# Side-chain substitutions in a minibinder against UPF0102 protein EYG84_03000

The chain of the target, UPF0102 protein EYG84_03000 from the bacterial candidate phyla, ends in a phenylalanine, an aromatic ring just beyond a pair of aspartates. An 81-residue minibinder was modelled against this tail and the neighboring strands and loops. All structures and effects on binding came from computational prediction, not measurement.

Target: MKNNPQNHRQIGDIGENQAVEFLEKLGYRILQQNFCIRGGEIDIIAKDGEIFIFVEVKTRNNQSFGIPEESISPQKLKFIQRSISLYLKQRHLSEFDTDFRIDLIAIESMKELSEIRHYKNAFVFDDF

Starting binder: MSLSEINRRNDERNARFLAALVDAFRAVRDEASDPDRAIIAFYIRRGEEILADPDRPVLSSTAMRSTRFLKSVRAAIERRR

Here is the predicted structure of the unmutated complex.
Amino acid sequence: MKNNPQNHRQIGDIGENQAVEFLEKLGYRILQQNFCIRGGEIDIIAKDGEIFIFVEVKTRNNQSFGIPEESISPQKLKFIQRSISLYLKQRHLSEFDTDFRIDLIAIESMKELSEIRHYKNAFVFDDF
Amino acid sequence: MSLSEINRRNDERNARFLAALVDAFRAVRDEASDPDRAIIAFYIRRGEEILADPDRPVLSSTAMRSTRFLKSVRAAIERRR
């Protein structure tokens, strides 16, 4: 019996697992992967000491455009902010008292190895 | 541009953003309600402490929390007018 299309998700999961291994080698503790709720999505949630690290993972494995994403746009940041608020609320944590950072991990998958770039605090805020 | 230079540029951008937030809090402090004014004073003090330390990056939580509160304060002032 042939397997269903869900096996194609493993390529994206492989890239995300590479990011997890990278973060663990940095000494971060991984709390959760794929936090998915209605209207919110966070790829990796980790801690560096007492600071939560919310991580967006971008996997690049085609030859579309050559400009790497080095930051998270204000529009994407709004979406991530809502996701963080819901995550913290579910964990009974106050946004006022909880320190966190938003990072971007870019993975460029190649045949023999992947290149991983870790951009800390990779967000651009709108004006207020 | 190297990864470390990009990360340093991000830190410098975020520090400028926090500095602008501190200035905005000062601009609204006198019009804010008494409860809000006390909280504004805390945000100004904490922002200045973070900015005074060049080795201390501005966390996403600091910038987001400050922005959210500033907008709340401005909305409350506007409702009283």

In the starting model, the binder's first and third helices both touched that last target residue, F128. The first helix also reached the target's E70 and Y119, while the start of the third lay against the target strand running from F100 to I102. Each variant was made from the best design so far, called the parent, and compared with it.

1. In simulations of the complex, the S60G+S61E+R74K variant bound far less favorably than the parent. The binder's S60 and S61 had hydrogen-bonded to the backbone of the target's F100, and its R74 had held the target's F128. The variant could not be placed reliably, so its contacts were unknown. Glycine may have loosened the start of the helix, and glutamate may have been repelled by the target's D99.

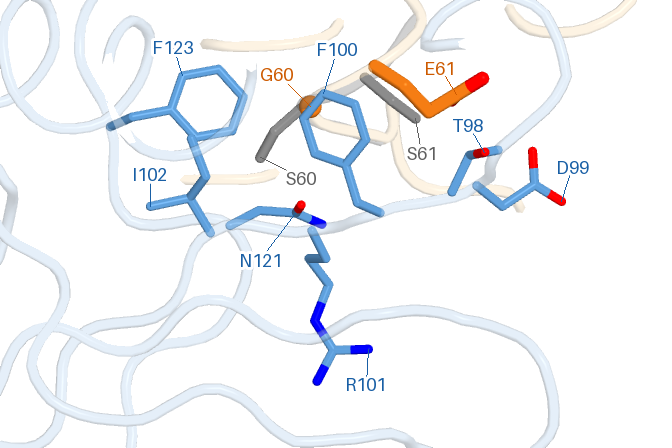
S60G and S61E near the target's D99, F100, R101 and I102, with old side chains in gray, new ones in orange and target residues in blue. Throughout, dashed lines are the polar contacts of just the one model drawn; the text goes by what most predictions agree on, which may be fewer bonds.

2. The predicted interaction between the target and the L3P+S60T+M64H variant benefited. In the first helix, P3 kept leucine's contact with the target's Y119 and added R117. T60 stayed against the target's F100 to I102, reached F125 and hydrogen-bonded to the F123 backbone. H64 gave up methionine's contacts with the target's Q81 and F100, but touched F96 and hydrogen-bonded to E95. A polar ring plausibly suited this mixed acidic and aromatic patch, though no substitution could be credited alone. This variant became the parent.

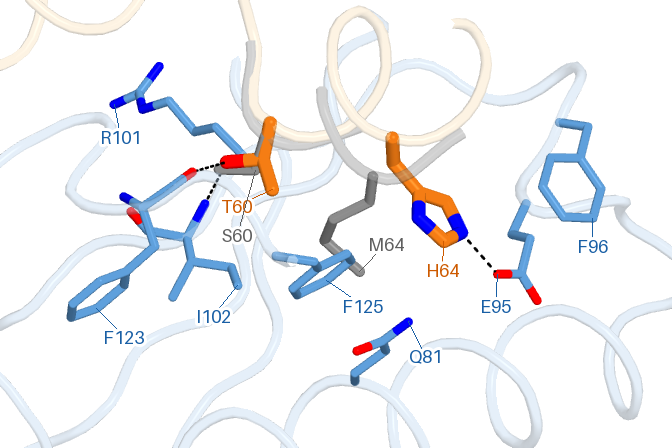
S60T and M64H with the target's Q81, E95, F96, R101, I102, F123 and F125.

3. The I6P+T60G variant showed much poorer predicted binding. Glycine kept a backbone hydrogen bond to the target's N121 but lost all of threonine's packing. P6 still touched the target's Y119 but no longer E70, and the binder's R9 lost its salt bridge to E70. Both an emptied contact at 60 and a proline within the first helix could have contributed.

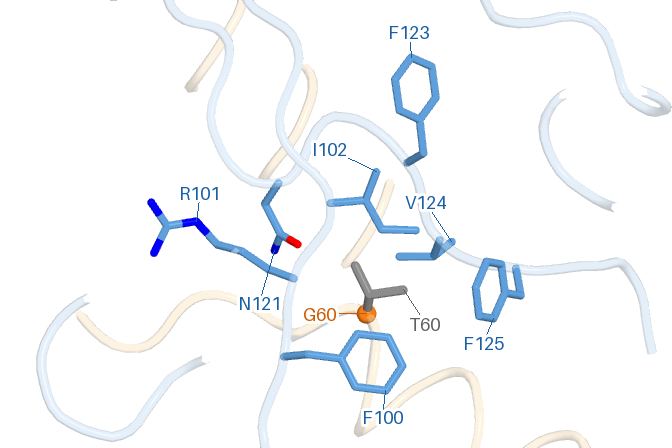
T60G among the target's F100, R101, I102, N121, F123 and F125.

4. Assessed for binding to the target, L59E+L70V was predicted to hold far less strongly than the parent. The binder's L59, in the loop before the third helix, had rested on the target's I51, D99 and R101, and its L70 on F128. No dependable arrangement of the complex emerged. A carboxylate beside the target's D99 and a shorter side chain beside F128 were both possible causes.

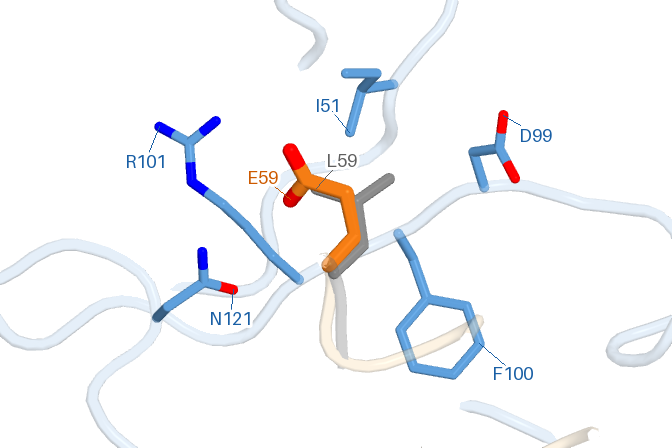
L59E beside the target's I51, D99 and R101.

5. In the simulated complex, P3Q+R13Y+N14Q bound about as favorably as the parent, which was retained. Q3 exchanged the target's R117 and Y119 for a backbone hydrogen bond to H118. Y13 gave up arginine's bonds to the target's N121 and A122 and leaned on V124, while Q14, unlike the asparagine, bonded to the N121 and F123 backbone. Gains and losses along the first helix seemed to cancel.

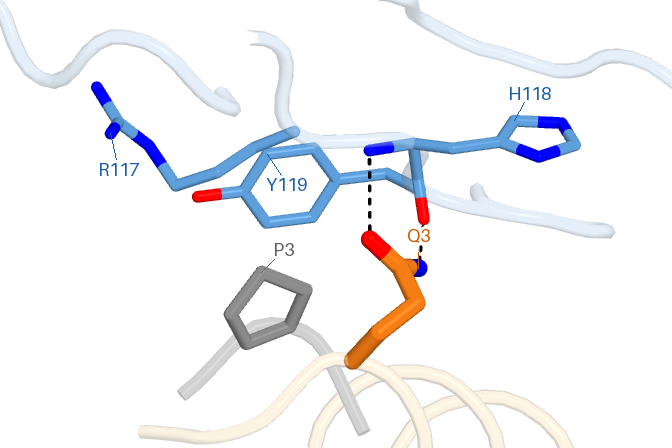
P3Q alongside the target's R117, H118 and Y119.

6. With P3R+S61F+H64N, the modelled interaction suffered badly. R3 formed a salt bridge with the target's E115 but sat near the like charge of R117. F61 lost serine's hydrogen bonds to the target's F100 and reached toward I80, Q81 and I84, while N64 left E95, F96 and F125 for Q81. The binder shifted as a whole, perhaps because the phenyl ring did not fit where serine had sat.

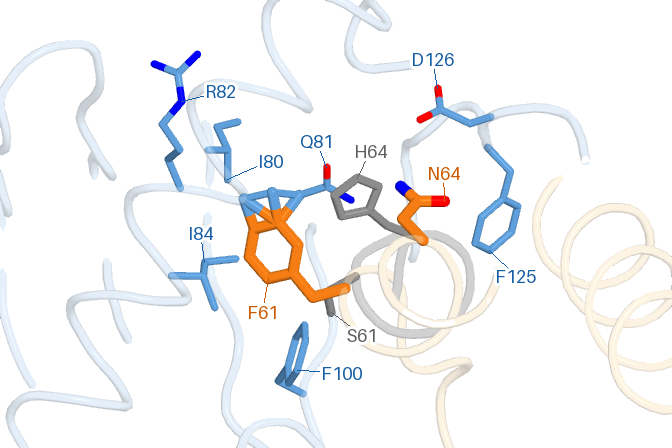
S61F and H64N near the target's I80, Q81, I84, F100 and F125, with the old binder laid onto the new pose.

7. The D11L+V58S variant showed much weaker computed binding. Position 11 only grazed the target's N121 with either side chain. In the loop, S58 hydrogen-bonded to the target's D99 in place of valine's backbone bond to N121, and the binder's L59 came off I51, D99 and R101. The new polar contact may have drawn the loop out of position.

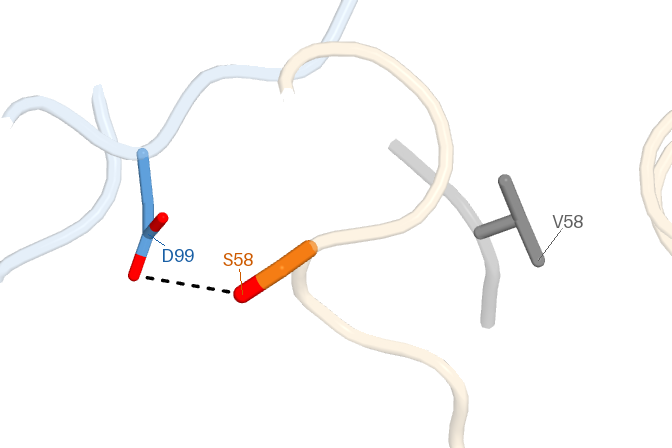
V58S and the target's D99, with the old binder laid onto the new pose.

8. For D11N+R13Q+A63K, binding was predicted to be weaker than the parent's. Neither N11 nor Q13 kept a steady hold on the target, so arginine's bonds to the backbone of its N121 and A122 went unreplaced. In the third helix, K63 still touched the target's V124 and bonded to the F123 backbone, but the binder's T60 lost its own bond there. The thinner first-helix contacts offered one explanation.

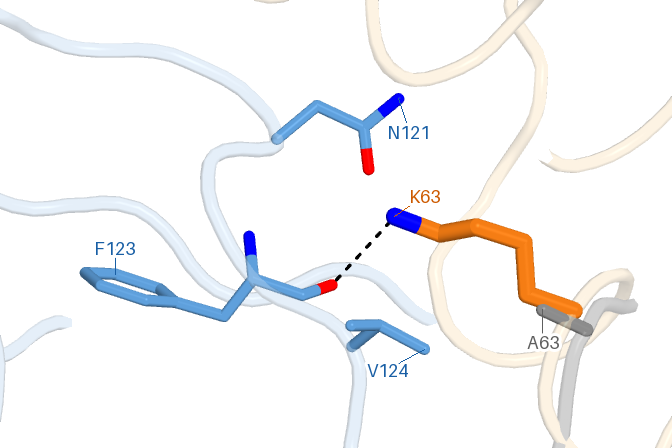
A63K next to the target's N121, F123 and V124.

9. Simulated with the target, I6T+P57Q bound far less favorably than the parent. T6 kept the target's Y119 but lost E70, and the binder's R9 salt bridge went too. Q57, like the proline, made only glancing contact, yet its neighbor V58 lost the backbone bond to the target's N121. Isoleucine's bulk and proline's rigidity may each have supported nearby contacts.

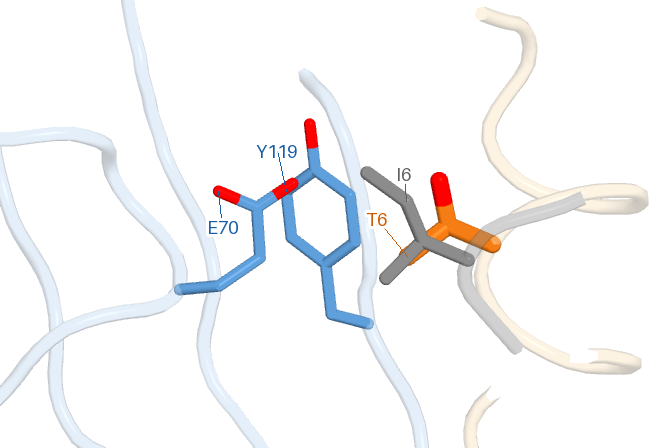
I6T with the target's E70 and Y119.

10. The predicted interaction of N7Y+L21F+P57T with the target suffered greatly. Tyrosine lay against the target's K120 and N121 without asparagine's hydrogen bonds to the H118 and K120 backbone. F21 touched the target's F128 as leucine had, and T57 settled against N121. The binder's I6 and R9 also let go of the target's E70, suggesting that the large ring at 7 had disturbed the first helix.

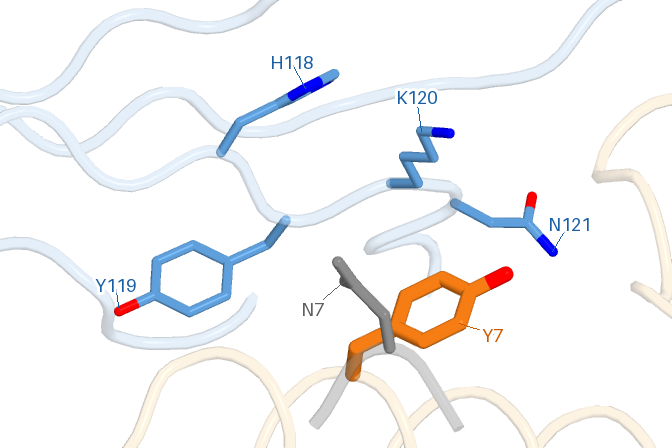
N7Y along the target's H118, Y119, K120 and N121.

11. The S61M+R68T variant showed far poorer modelled binding. M61 touched the target's F100 but lost the hydrogen bonds to it, and the shorter T68 no longer reached the target's F96. The binder again changed its seating, as it had with phenylalanine at 61. This suggested that a close approach to the strand needed a small residue there.

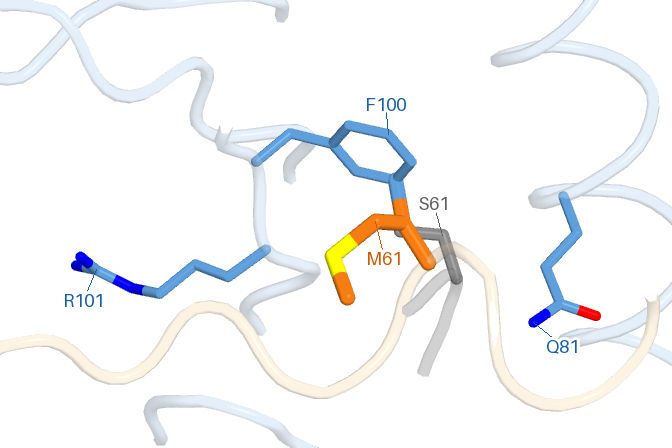
S61M near the target's Q81, F100 and R101, with the old binder laid onto the new pose.

12. Evaluated against the target, N7D+T67I+R74K was expected to bind much less strongly than the parent. D7 kept the bond to the target's K120 backbone but lost H118 and the packing on Y119 and K120. I67 gained contact with the target's F128, whereas K74 lost arginine's hydrogen bond to it, and the binder's K71 let go of D127. Added hydrophobic contact apparently did not offset the lost polar ones.

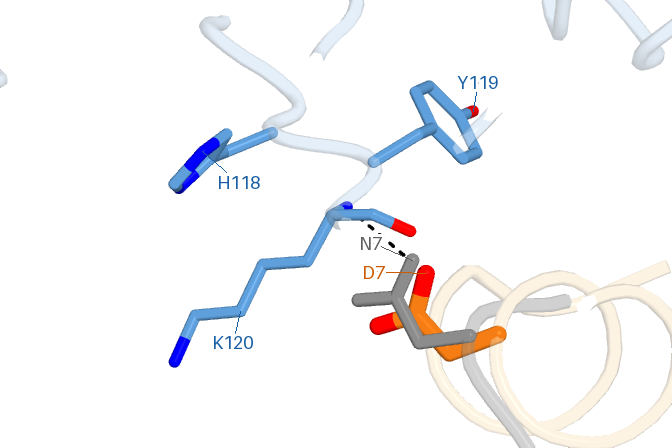
N7D facing the target's H118, Y119 and K120.

13. In the simulations, A20K+P57K+R68L bound much less favorably than the parent. K20 still touched the target's F128, K57 reached I51, and L68 kept F96 while adding E95. Little was lost at the substituted positions, so their contacts did not explain the drop. Elsewhere, the binder's N10 and R13 lost backbone bonds to the target's K120 and N121.

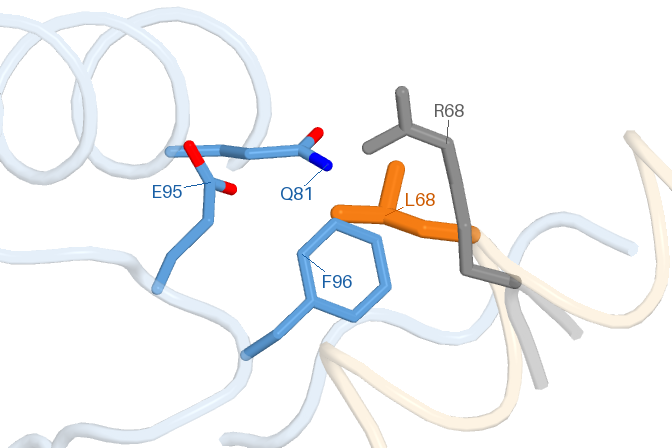
R68L beside the target's Q81, E95 and F96.

14. For N7Q+A63L, the computed interaction with the target improved. Q7 kept the packing and backbone bond at the target's K120, although it gave up H118 and Y119. L63 put a larger hydrophobic group against the target's V124, the binder's R13 joined it there, and H64 added a hydrogen bond to the target's D126. Fuller coverage of V124 was a plausible reason, though the substitutions were never separated. Both were carried into the new parent.

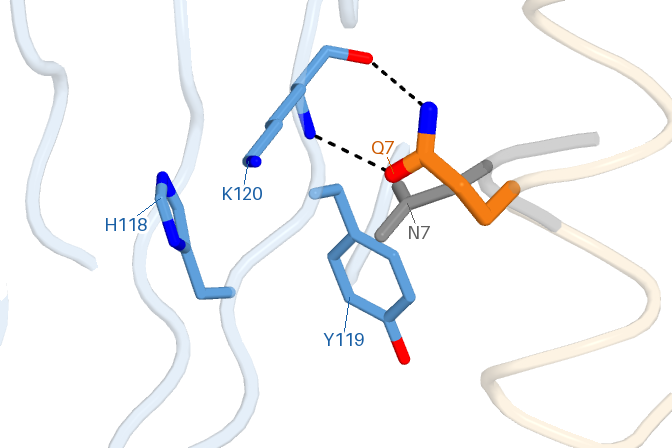
N7Q next to the target's H118, Y119 and K120.

15. The A24T+S61R variant showed much poorer predicted binding. T24 touched the target's F128 as alanine had. R61 spread along the target's F96 to F100 and formed a salt bridge with D99, but serine's hydrogen bonds to F100 disappeared. The binder's T60 also lost its hold on the target's R101 and I102. Even a complementary charge seemed a poor trade for sitting close to the strand.

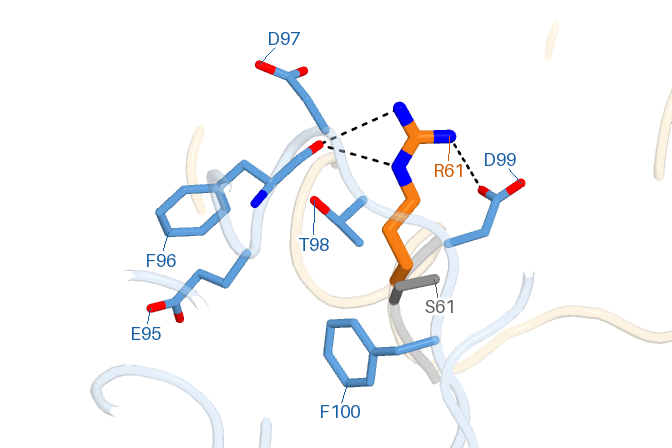
S61R along the target's F96, D97, T98, D99 and F100.

16. Binding of A24H+L59K+L70K was predicted to be far weaker than the parent's. H24 and K70 both lost steady contact with the target, removing the packing that alanine and leucine had given its F128. K59 kept the target's I51 and D99 but left the positively charged R101. The terminal ring probably preferred nonpolar neighbors, though the loop substitution may have shared the cost.

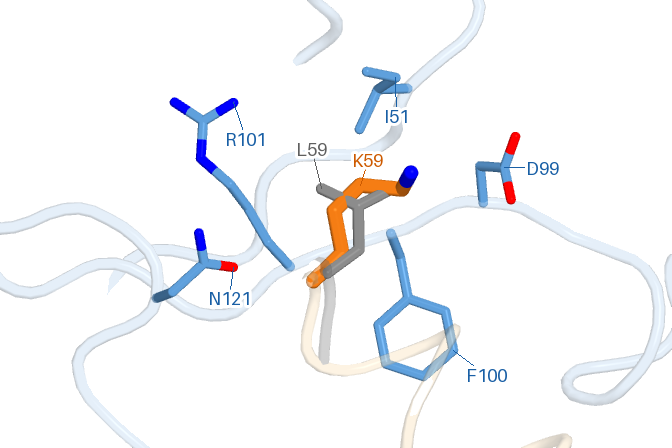
L59K near the target's I51, D99 and R101.

17. In the modelled complex, T60K+R65I bound far less favorably than the parent. T60 had nestled among the target's F100, R101, I102 and F125. R65 had paired with the target's D99 and bonded to the F96 and T98 backbone. The variant's placement was too uncertain to read contacts from, but lysine was probably too long for threonine's niche, and isoleucine could not supply arginine's polar bonds.

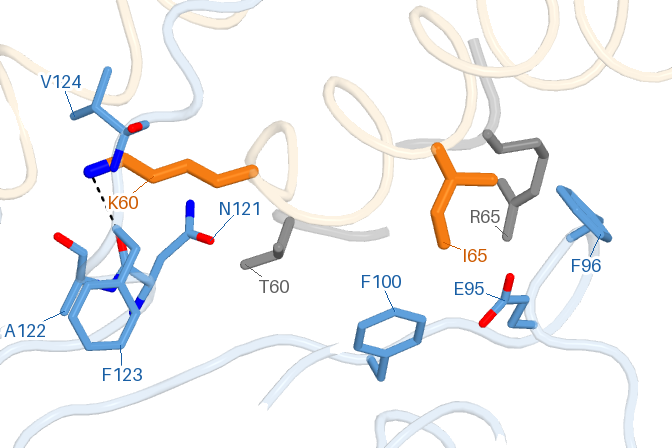
T60K and R65I with the target's E95, F96, F100, N121 and F123.

18. The predicted interaction between the target and F17A+L59V+T67S suffered heavily. A17 kept the target's F128 but lost the ring's contacts with V124 and D126. V59 traded the target's D99 for N121, and S67 moved from D126 to F128. Each substitution shrank a side chain, probably leaving the target's tail less well covered.

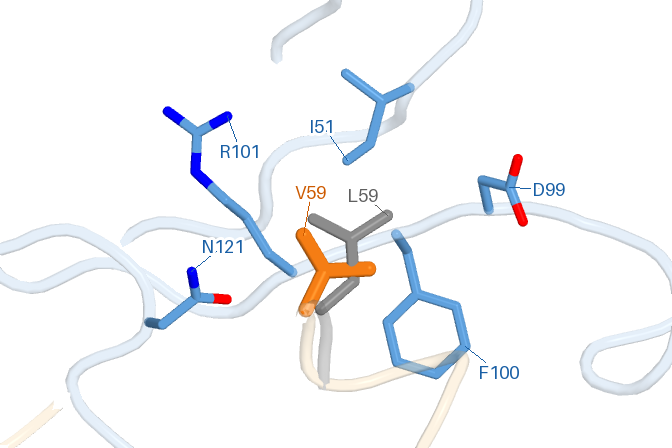
L59V among the target's I51, D99, R101 and N121.

19. The H64Y+R74W variant showed poorer computed binding. Y64 kept the hydrogen bond to the target's E95 and added packing on F100, but lost histidine's bond to D126. R74 had only brushed the target's F128, and W74 made no lasting contact, while the binder's K71 lost D127 and F128. A looser hold on the tail may have outweighed the extra aromatic contact.

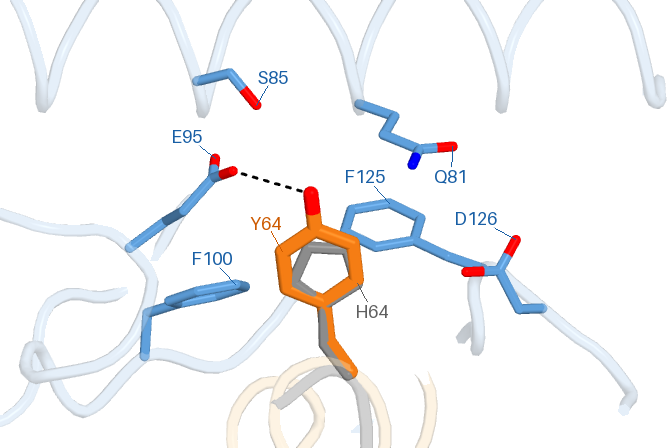
H64Y with the target's E95, F100, F125 and D126.

The best design was variant 14, which carried L3P+N7Q+S60T+A63L+M64H. It was predicted to bind far better than the starting binder, with a confidently modelled interface.

Final binder: MSPSEIQRRNDERNARFLAALVDAFRAVRDEASDPDRAIIAFYIRRGEEILADPDRPVLTSTLHRSTRFLKSVRAAIERRR

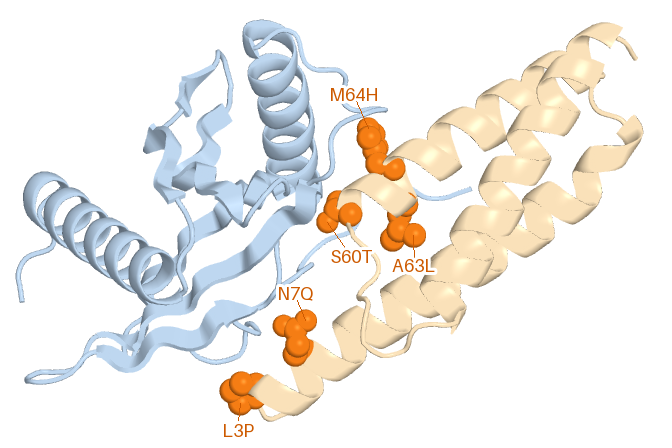
The whole final complex, with the target in pale blue, the binder in pale orange and side chains that differ from the start as orange spheres.

Every variant combined substitutions, so the preferences at single positions remained inferences. The predictions favored a close fit between the start of the binder's third helix and the target's F100 to I102. That meant small hydroxyl residues, threonine at 60 and serine at 61, preceded by P57, V58 and L59 in the loop. Further along, they favored leucine at 63 against the target's V124, histidine at 64 between its E95 and D126, and arginine at 65 beside its D99.

Around the target's F128, the predictions favored nonpolar side chains at the binder's 17, 21, 24 and 70, with K71 bonding to the target's D127 backbone. In the first helix, they favored I6 against the target's Y119, R9 paired with its E70, and a neutral amide at 7 bonding to its K120 backbone. Positions 3, 13 and 14 tolerated a joint exchange that supplied other contacts.

The changes to avoid, by these predictions, were glycine or lysine at 60, larger side chains at 61, a charged or shorter residue at 59, proline or threonine at 6, and polar replacements around the target's terminal ring. New salt bridges or extra packing did not pay off when they displaced hydrogen bonds to the backbone of the target's F100.